# A nanobody against the toxin RelE

The surface this nanobody covers on RelE, a bacterial addiction module toxin, is a largely helical face bordered by a strand near the start of the chain. It mixes exposed hydrophobic side chains with polar and charged ones. All structures and binding effects described here come from computation, and none has been measured in a laboratory.

Target sequence: MKLEFSKNALKNLQKIPFSEHVKIQKKLDDLMTDPFLGKKLQGEFENLRSLKAWPYRILYTIEDNIILIYKISHRQGVYKS

Starting nanobody: DVQLVESGGGSVQAGGSLRLSCAASGKLGDNTAYGWFRQAPGKEREGVAAGAVAFDRTYYADSVKGRFTVSLDNAENTVYLQMNSLKPEDTALYYCAAGPLRSLYFLEPENYDYWGQGTQVTVSS

Folding the sequences together gives this model.
Amino acid sequence: MKLEFSKNALKNLQKIPFSEHVKIQKKLDDLMTDPFLGKKLQGEFENLRSLKAWPYRILYTIEDNIILIYKISHRQGVYKS
Amino acid sequence: DVQLVESGGGSVQAGGSLRLSCAASGKLGDNTAYGWFRQAPGKEREGVAAGAVAFDRTYYADSVKGRFTVSLDNAENTVYLQMNSLKPEDTALYYCAAGPLRSLYFLEPENYDYWGQGTQVTVSS
């Protein structure tokens, strides 16, 4: 299982303080162990999963042994494209 | 694939400075991590300084904080390591590394796919 960041997720990470990156990385380690850990989303986002890394949420998908991190943002803004 | 070639190593007295260069065979993409690693005889390879193309922030081993600075000039496809206040314990073979950004553990050598041959830095007391 490999992990990749989308361009959107990289932009999110650049704006997130470095002290919060440790929390985010711990959750990414959890995904490498159990890729289905995040909650499935419904509707337009039904191919995405959401994992909490308070106060942030990580949106991701799983395809062909790749965990693609789509977005990482404050919980209130995570569903905007 | 990316080829990496280090230069700028040499011998210097303790307290001196050196600047290492790492020429990449092409432009490093936005999803790329880069860094410097070193290996002294009888020791494991350790991370020294690292960053990512997409980030303004750089990361350092505790032993070099405040003395070393890593930077990327992507217009020149070159990664630099400025080493100041050098100590004998900085003596090592220094490697440049790069790879796809897969984790936020920037100083872990296993996260890098491409490596240079290394350049020797020797610091005499």

Numbering runs sequentially along each chain, without an antibody scheme.

Initially, the binder's CDR2 loop places A54 on target L10, F55 on L10 and L13, and R57 and Y59 on F18. In CDR3, L101 rests on target F5, while L104 and Y105 lie along a helix. Changes always name binder residues. Each mutant is compared with the baseline, the best design up to that point.

## R57K

Computed binding stays about level. The arginine in CDR2 lies against target F18, whereas lysine keeps the charge but finds no lasting partner. That contact seems dispensable, and the baseline stands.

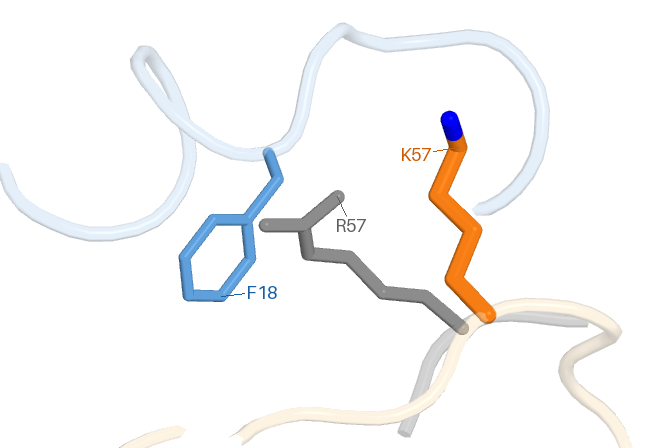
R57K beside target F18, with the old side chain in gray, the new one in orange and target residues in blue. Throughout, dashed lines are the polar contacts of just the one model drawn; only those that persist from model to model count as bonds in the text.

## L104Q + Y105Q

This pair is predicted to weaken binding greatly. Binder L104 nestles among target F5, L13, H21 and Q25, with a backbone hydrogen bond to Q25. Y105 leans on target Q25 and D29 and hydrogen-bonds to D29. With glutamines, the binder cannot be placed reliably. Losing hydrophobic surface is a plausible cause, though the two changes cannot be separated.

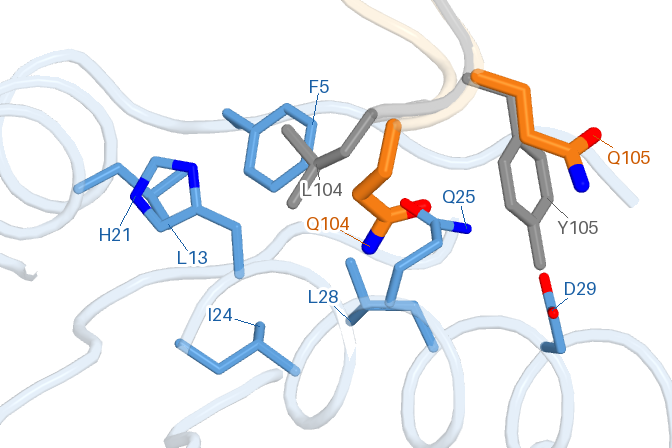
L104Q + Y105Q overlaid on the baseline pose, near target F5, L13, H21, Q25 and D29.

## R102I

Computed binding goes down. The CDR3 arginine only grazes target L3 and F5, yet the isoleucine mutant has no dependable pose. Such light contacts do not explain the loss.

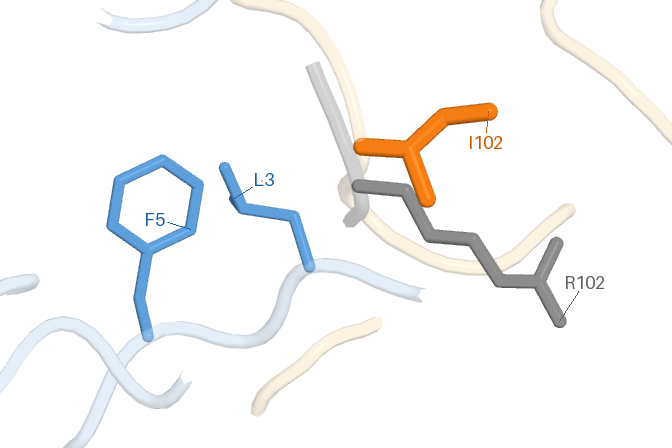
R102I beside target L3 and F5.

## R102V + Y105R

Together these are computed to be about neutral. Valine brushes target L3 and F5 as the arginine did. R105 stays against target Q25 and replaces the hydrogen bond to D29 with a salt bridge. Binder S103 gains a hydrogen bond to Q25, and L104 reaches target I24 and L28. The two changes may offset each other, and neither is kept.

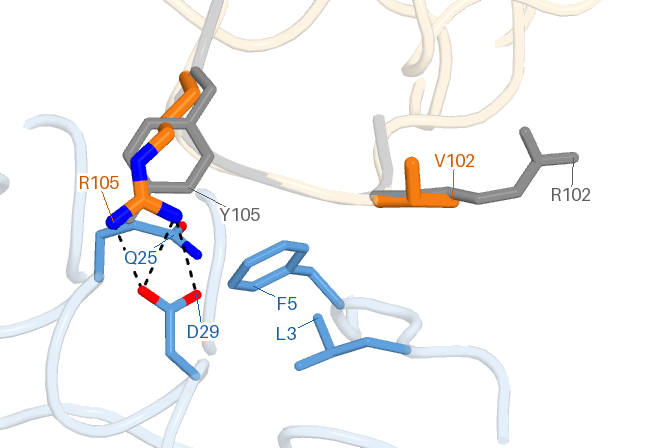
R102V + Y105R with target L3, F5, Q25 and D29.

## A54G + F55N

The mutant is computed to be unfavorable, and its placement is uncertain. In the baseline, both CDR2 residues touch target L10, and F55 also covers L13. Glycine removes a methyl group and asparagine replaces a ring with a polar amide, so the pair probably covers these leucines less well.

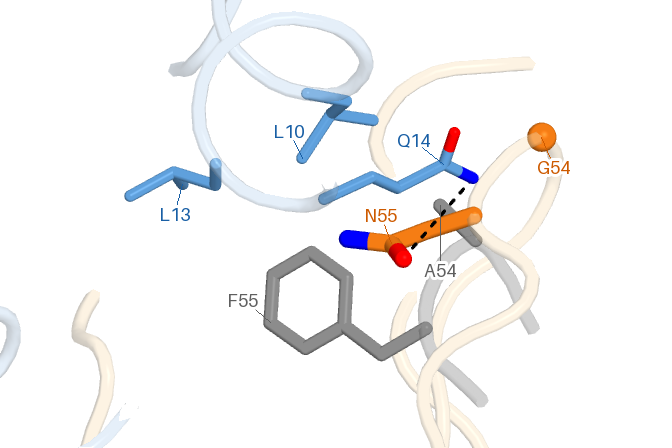
A54G + F55N near target L10, L13 and Q14.

## R57E

Predicted binding hardly moves. Glutamate only skims target F18, where arginine rested against it. Since even charge reversal is tolerated, this edge of CDR2 appears undemanding in the starting design.

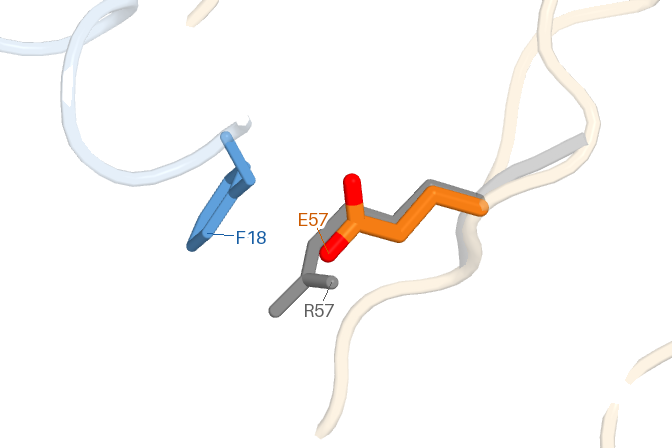
R57E beside target F18.

## A54S + L104G

These changes are predicted to weaken binding. Serine adds polarity beside target L10, while glycine deletes the side chain that sat among target F5, L13, H21 and Q25. No reliable pose emerges. The vacated space is a likely culprit, but serine may contribute too.

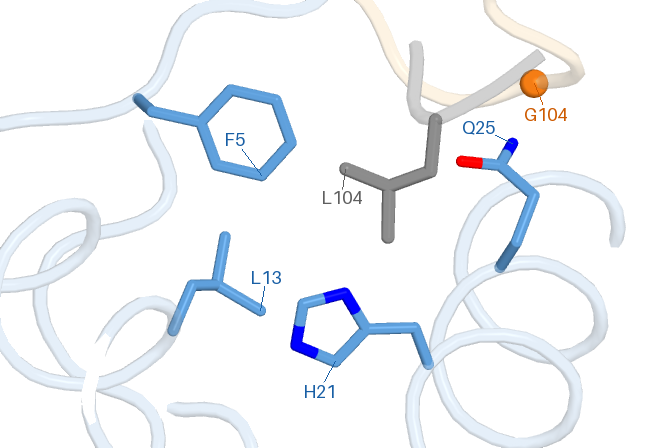
L104G overlaid on the baseline pose, among target F5, L13, H21 and Q25.

## D56E + R57Y

Computed binding is essentially unchanged. Position 56 gives up a faint contact with target Q14, and tyrosine at 57 lies on target I16 and P17 instead of F18. Binder Y59 gains a hydrogen bond to target H21, and L104 reaches I24. Rearranged contacts bring no net gain, so the starting design remains the baseline.

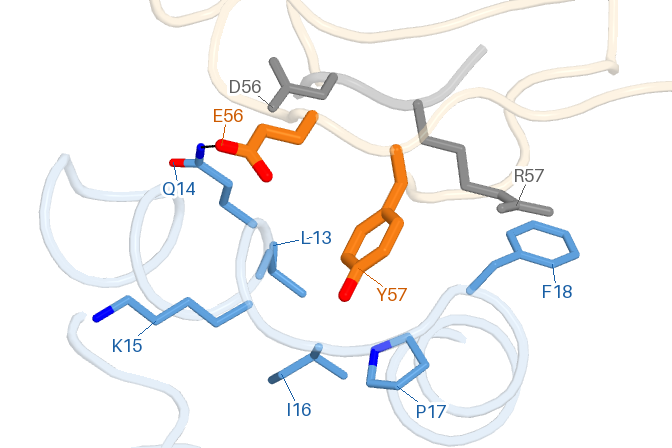
D56E + R57Y along target residues L13 to F18.

## N31Q

This CDR1 change is computed to be unfavorable. Asparagine makes only glancing contact with target L10, and glutamine, one methylene longer, leaves the pose uncertain. The contacts offer no clear reason.

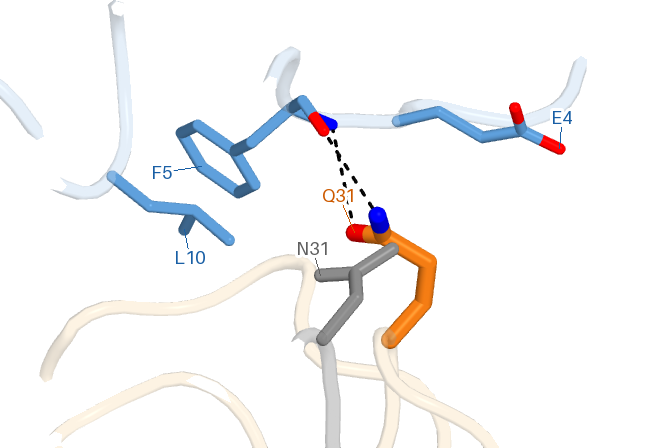
N31Q near target E4, F5 and L10.

## F106Y

Computed binding goes up. The CDR3 phenylalanine has no consistent target contact, but tyrosine hydrogen-bonds to target H21, presumably through its added hydroxyl. The surrounding interface also fills in: binder F55 meets H21, L104 meets I24, and R57 hydrogen-bonds to the backbone of target Q14. This mutant becomes the baseline.

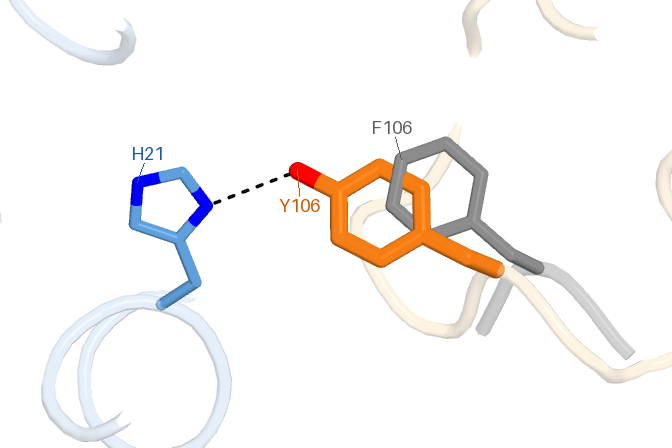
F106Y beside target H21.

## L104T

Threonine is predicted to weaken binding sharply, and the binder loses its defined pose. Leucine now spans target F5, L13, H21, I24 and Q25. A shorter, partly polar side chain probably cannot fill that mostly hydrophobic site. This single change supports the same reading of the earlier glutamine and glycine mutants.

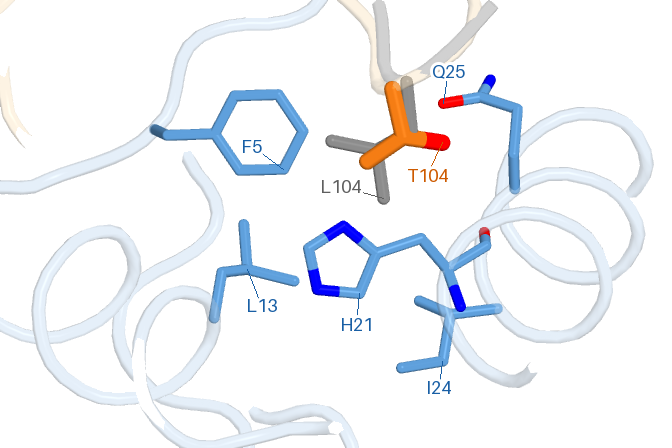
L104T overlaid on the baseline pose, among target F5, L13, H21, I24 and Q25.

## Y105E

Computed binding goes down steeply, with no trustworthy pose. Tyrosine rests on target Q25 and hydrogen-bonds to D29. Glutamate would bring a negative charge beside that aspartate, making repulsion a likely explanation.

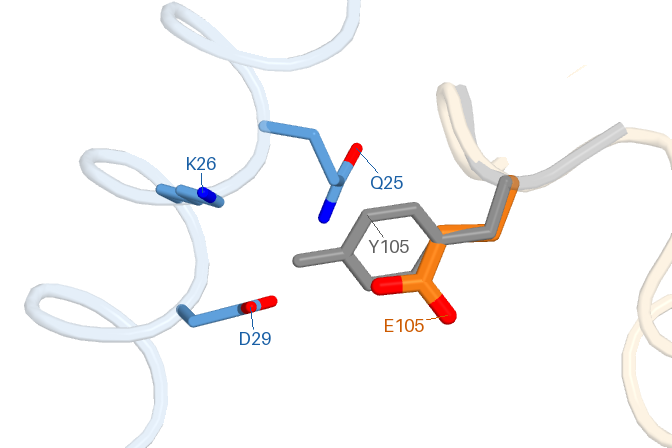
Y105E overlaid on the baseline pose, near target Q25, K26 and D29.

## Y105R

Arginine is predicted to strengthen binding. Its long side chain still lies on target Q25, and its positive tip forms a salt bridge with D29 where tyrosine made a hydrogen bond. Charge pairing fits both this result and the glutamate one. The earlier neutral mutant also carried R102V and lacked Y106, either of which could account for the difference. Y105R joins F106Y in the baseline.

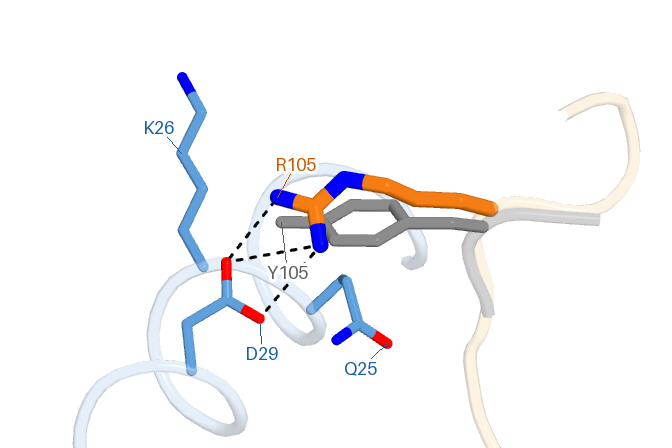
Y105R near target Q25, K26 and D29.

## R57Y + L101H

The pair is computed to be strongly unfavorable. In this baseline, R57 hydrogen-bonds to the backbone of target L13, Q14 and I16; tyrosine keeps only the Q14 bond and rests against that residue. H101 retains leucine's contact with target F5 and adds L10, but brings a polar ring to hydrophobic partners. Binder Y106 also loses its packing on F18 and its hydrogen bond to H21. Either change could be responsible, since R57Y was tolerated only in a different background.

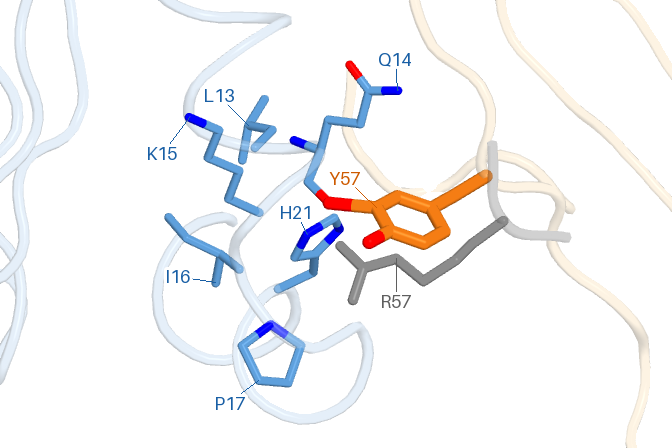
R57Y near target residues L13 to P17 and H21.

## S103Q + Y106Q

Computed binding drops a long way, and the pose becomes unreliable. Binder S103 hydrogen-bonds to target Q25, while Y106 lies on F18 and hydrogen-bonds to H21. Glutamine can form such bonds, but it is bulkier than serine and lacks tyrosine's ring. Crowding, lost packing or both may be at work.

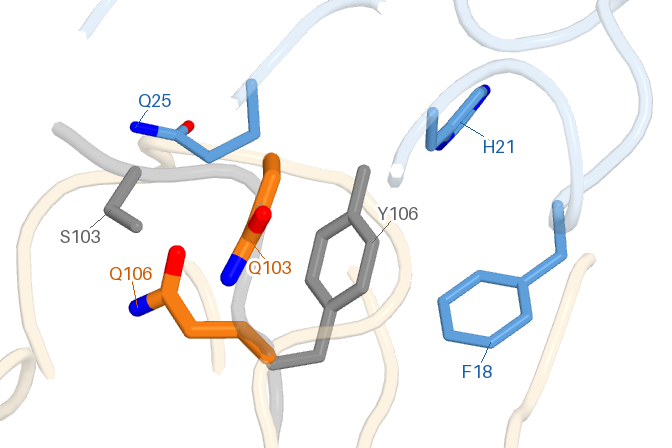
S103Q + Y106Q overlaid on the baseline pose, near target F18, H21 and Q25.

## R57K + P100R

This combination is predicted to strengthen binding. Lysine trades R57's hydrogen bonds to the target backbone for contact with F18. In CDR3, where proline had no steady partner, R100 lies against target E4 and forms a salt bridge with it. That bridge is an appealing explanation, though P100R is never tested alone. Both changes carry forward.

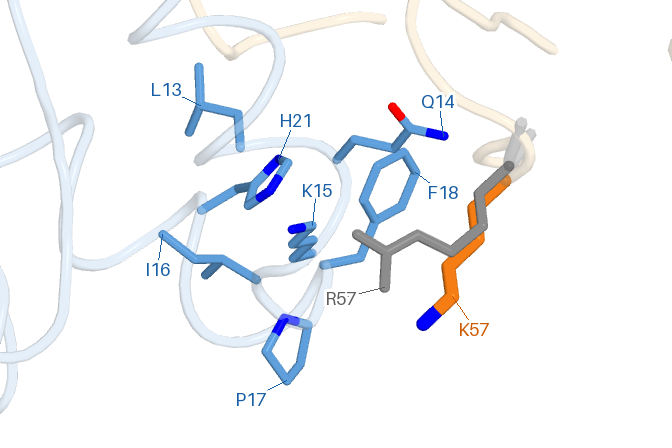
R57K near target residues L13 to F18 and H21.

## A52V + G99A

The two changes are computed to be favorable, and both enter the baseline. Neither position touches the target consistently, before or after, so contacts do not explain the gain. The slightly larger side chains might steady CDR2 and CDR3, but that is conjecture.

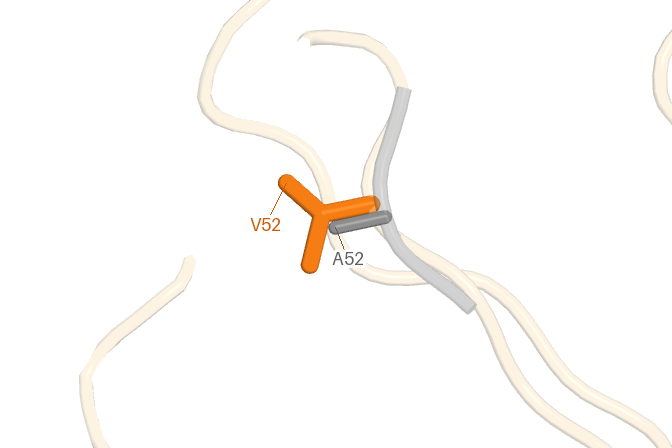
A52V, with no target residue close enough to be drawn.

## Y106R

Computed binding goes down markedly. Tyrosine lies against target F18 and H21 and hydrogen-bonds to H21. Arginine preserves a hydrogen bond to H21 but loses the packing, and the binder shifts on the target. Taken with the phenylalanine and glutamine versions, this suggests the site favors a ring and a polar group together. The baseline is retained.

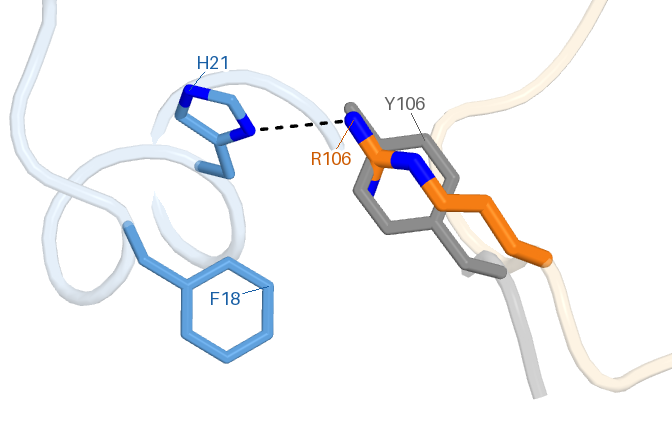
Y106R beside target F18 and H21.

## The final design

The best design carries A52V + R57K + G99A + P100R + Y105R + F106Y. It is predicted to bind far more strongly than the starting nanobody, with a confidently modelled interface.

Final nanobody: DVQLVESGGGSVQAGGSLRLSCAASGKLGDNTAYGWFRQAPGKEREGVAAGVVAFDKTYYADSVKGRFTVSLDNAENTVYLQMNSLKPEDTALYYCAAARLRSLRYLEPENYDYWGQGTQVTVSS

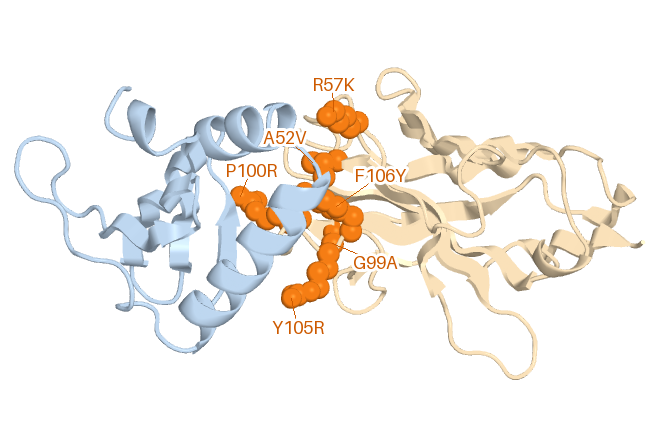
The whole final complex, with the target pale blue, the binder pale orange and side chains that differ from the start as orange spheres.

## What this target wants from a binder

The predictions favor a hydrophobic center flanked by positive charges. Binder L104 forms that center, fitting among target F5, L13, H21, I24, Q25 and L28 while hydrogen-bonding to Q25 through the backbone. Around it, the favored design keeps nonpolar side chains: L101 on target F5, A54 on L10, and F55 on L10, L13 and Q14. Binder Y59 and Y106 cover target F18, with Y106 also packing against and hydrogen-bonding to H21. On the flanks, arginines at 105 and 100 pair with target D29 and E4, the evidence being more direct for 105.

The predictions argue against small or polar residues at binder position 104, an acid at 105, and losing the ring at 106. Polar replacements at 54, 55 and 101 and glutamine at 103 also fare poorly, though only in combinations. Position 57 is tolerant in the starting design, while N31Q and R102I warn that even lightly contacting positions can cost predicted binding.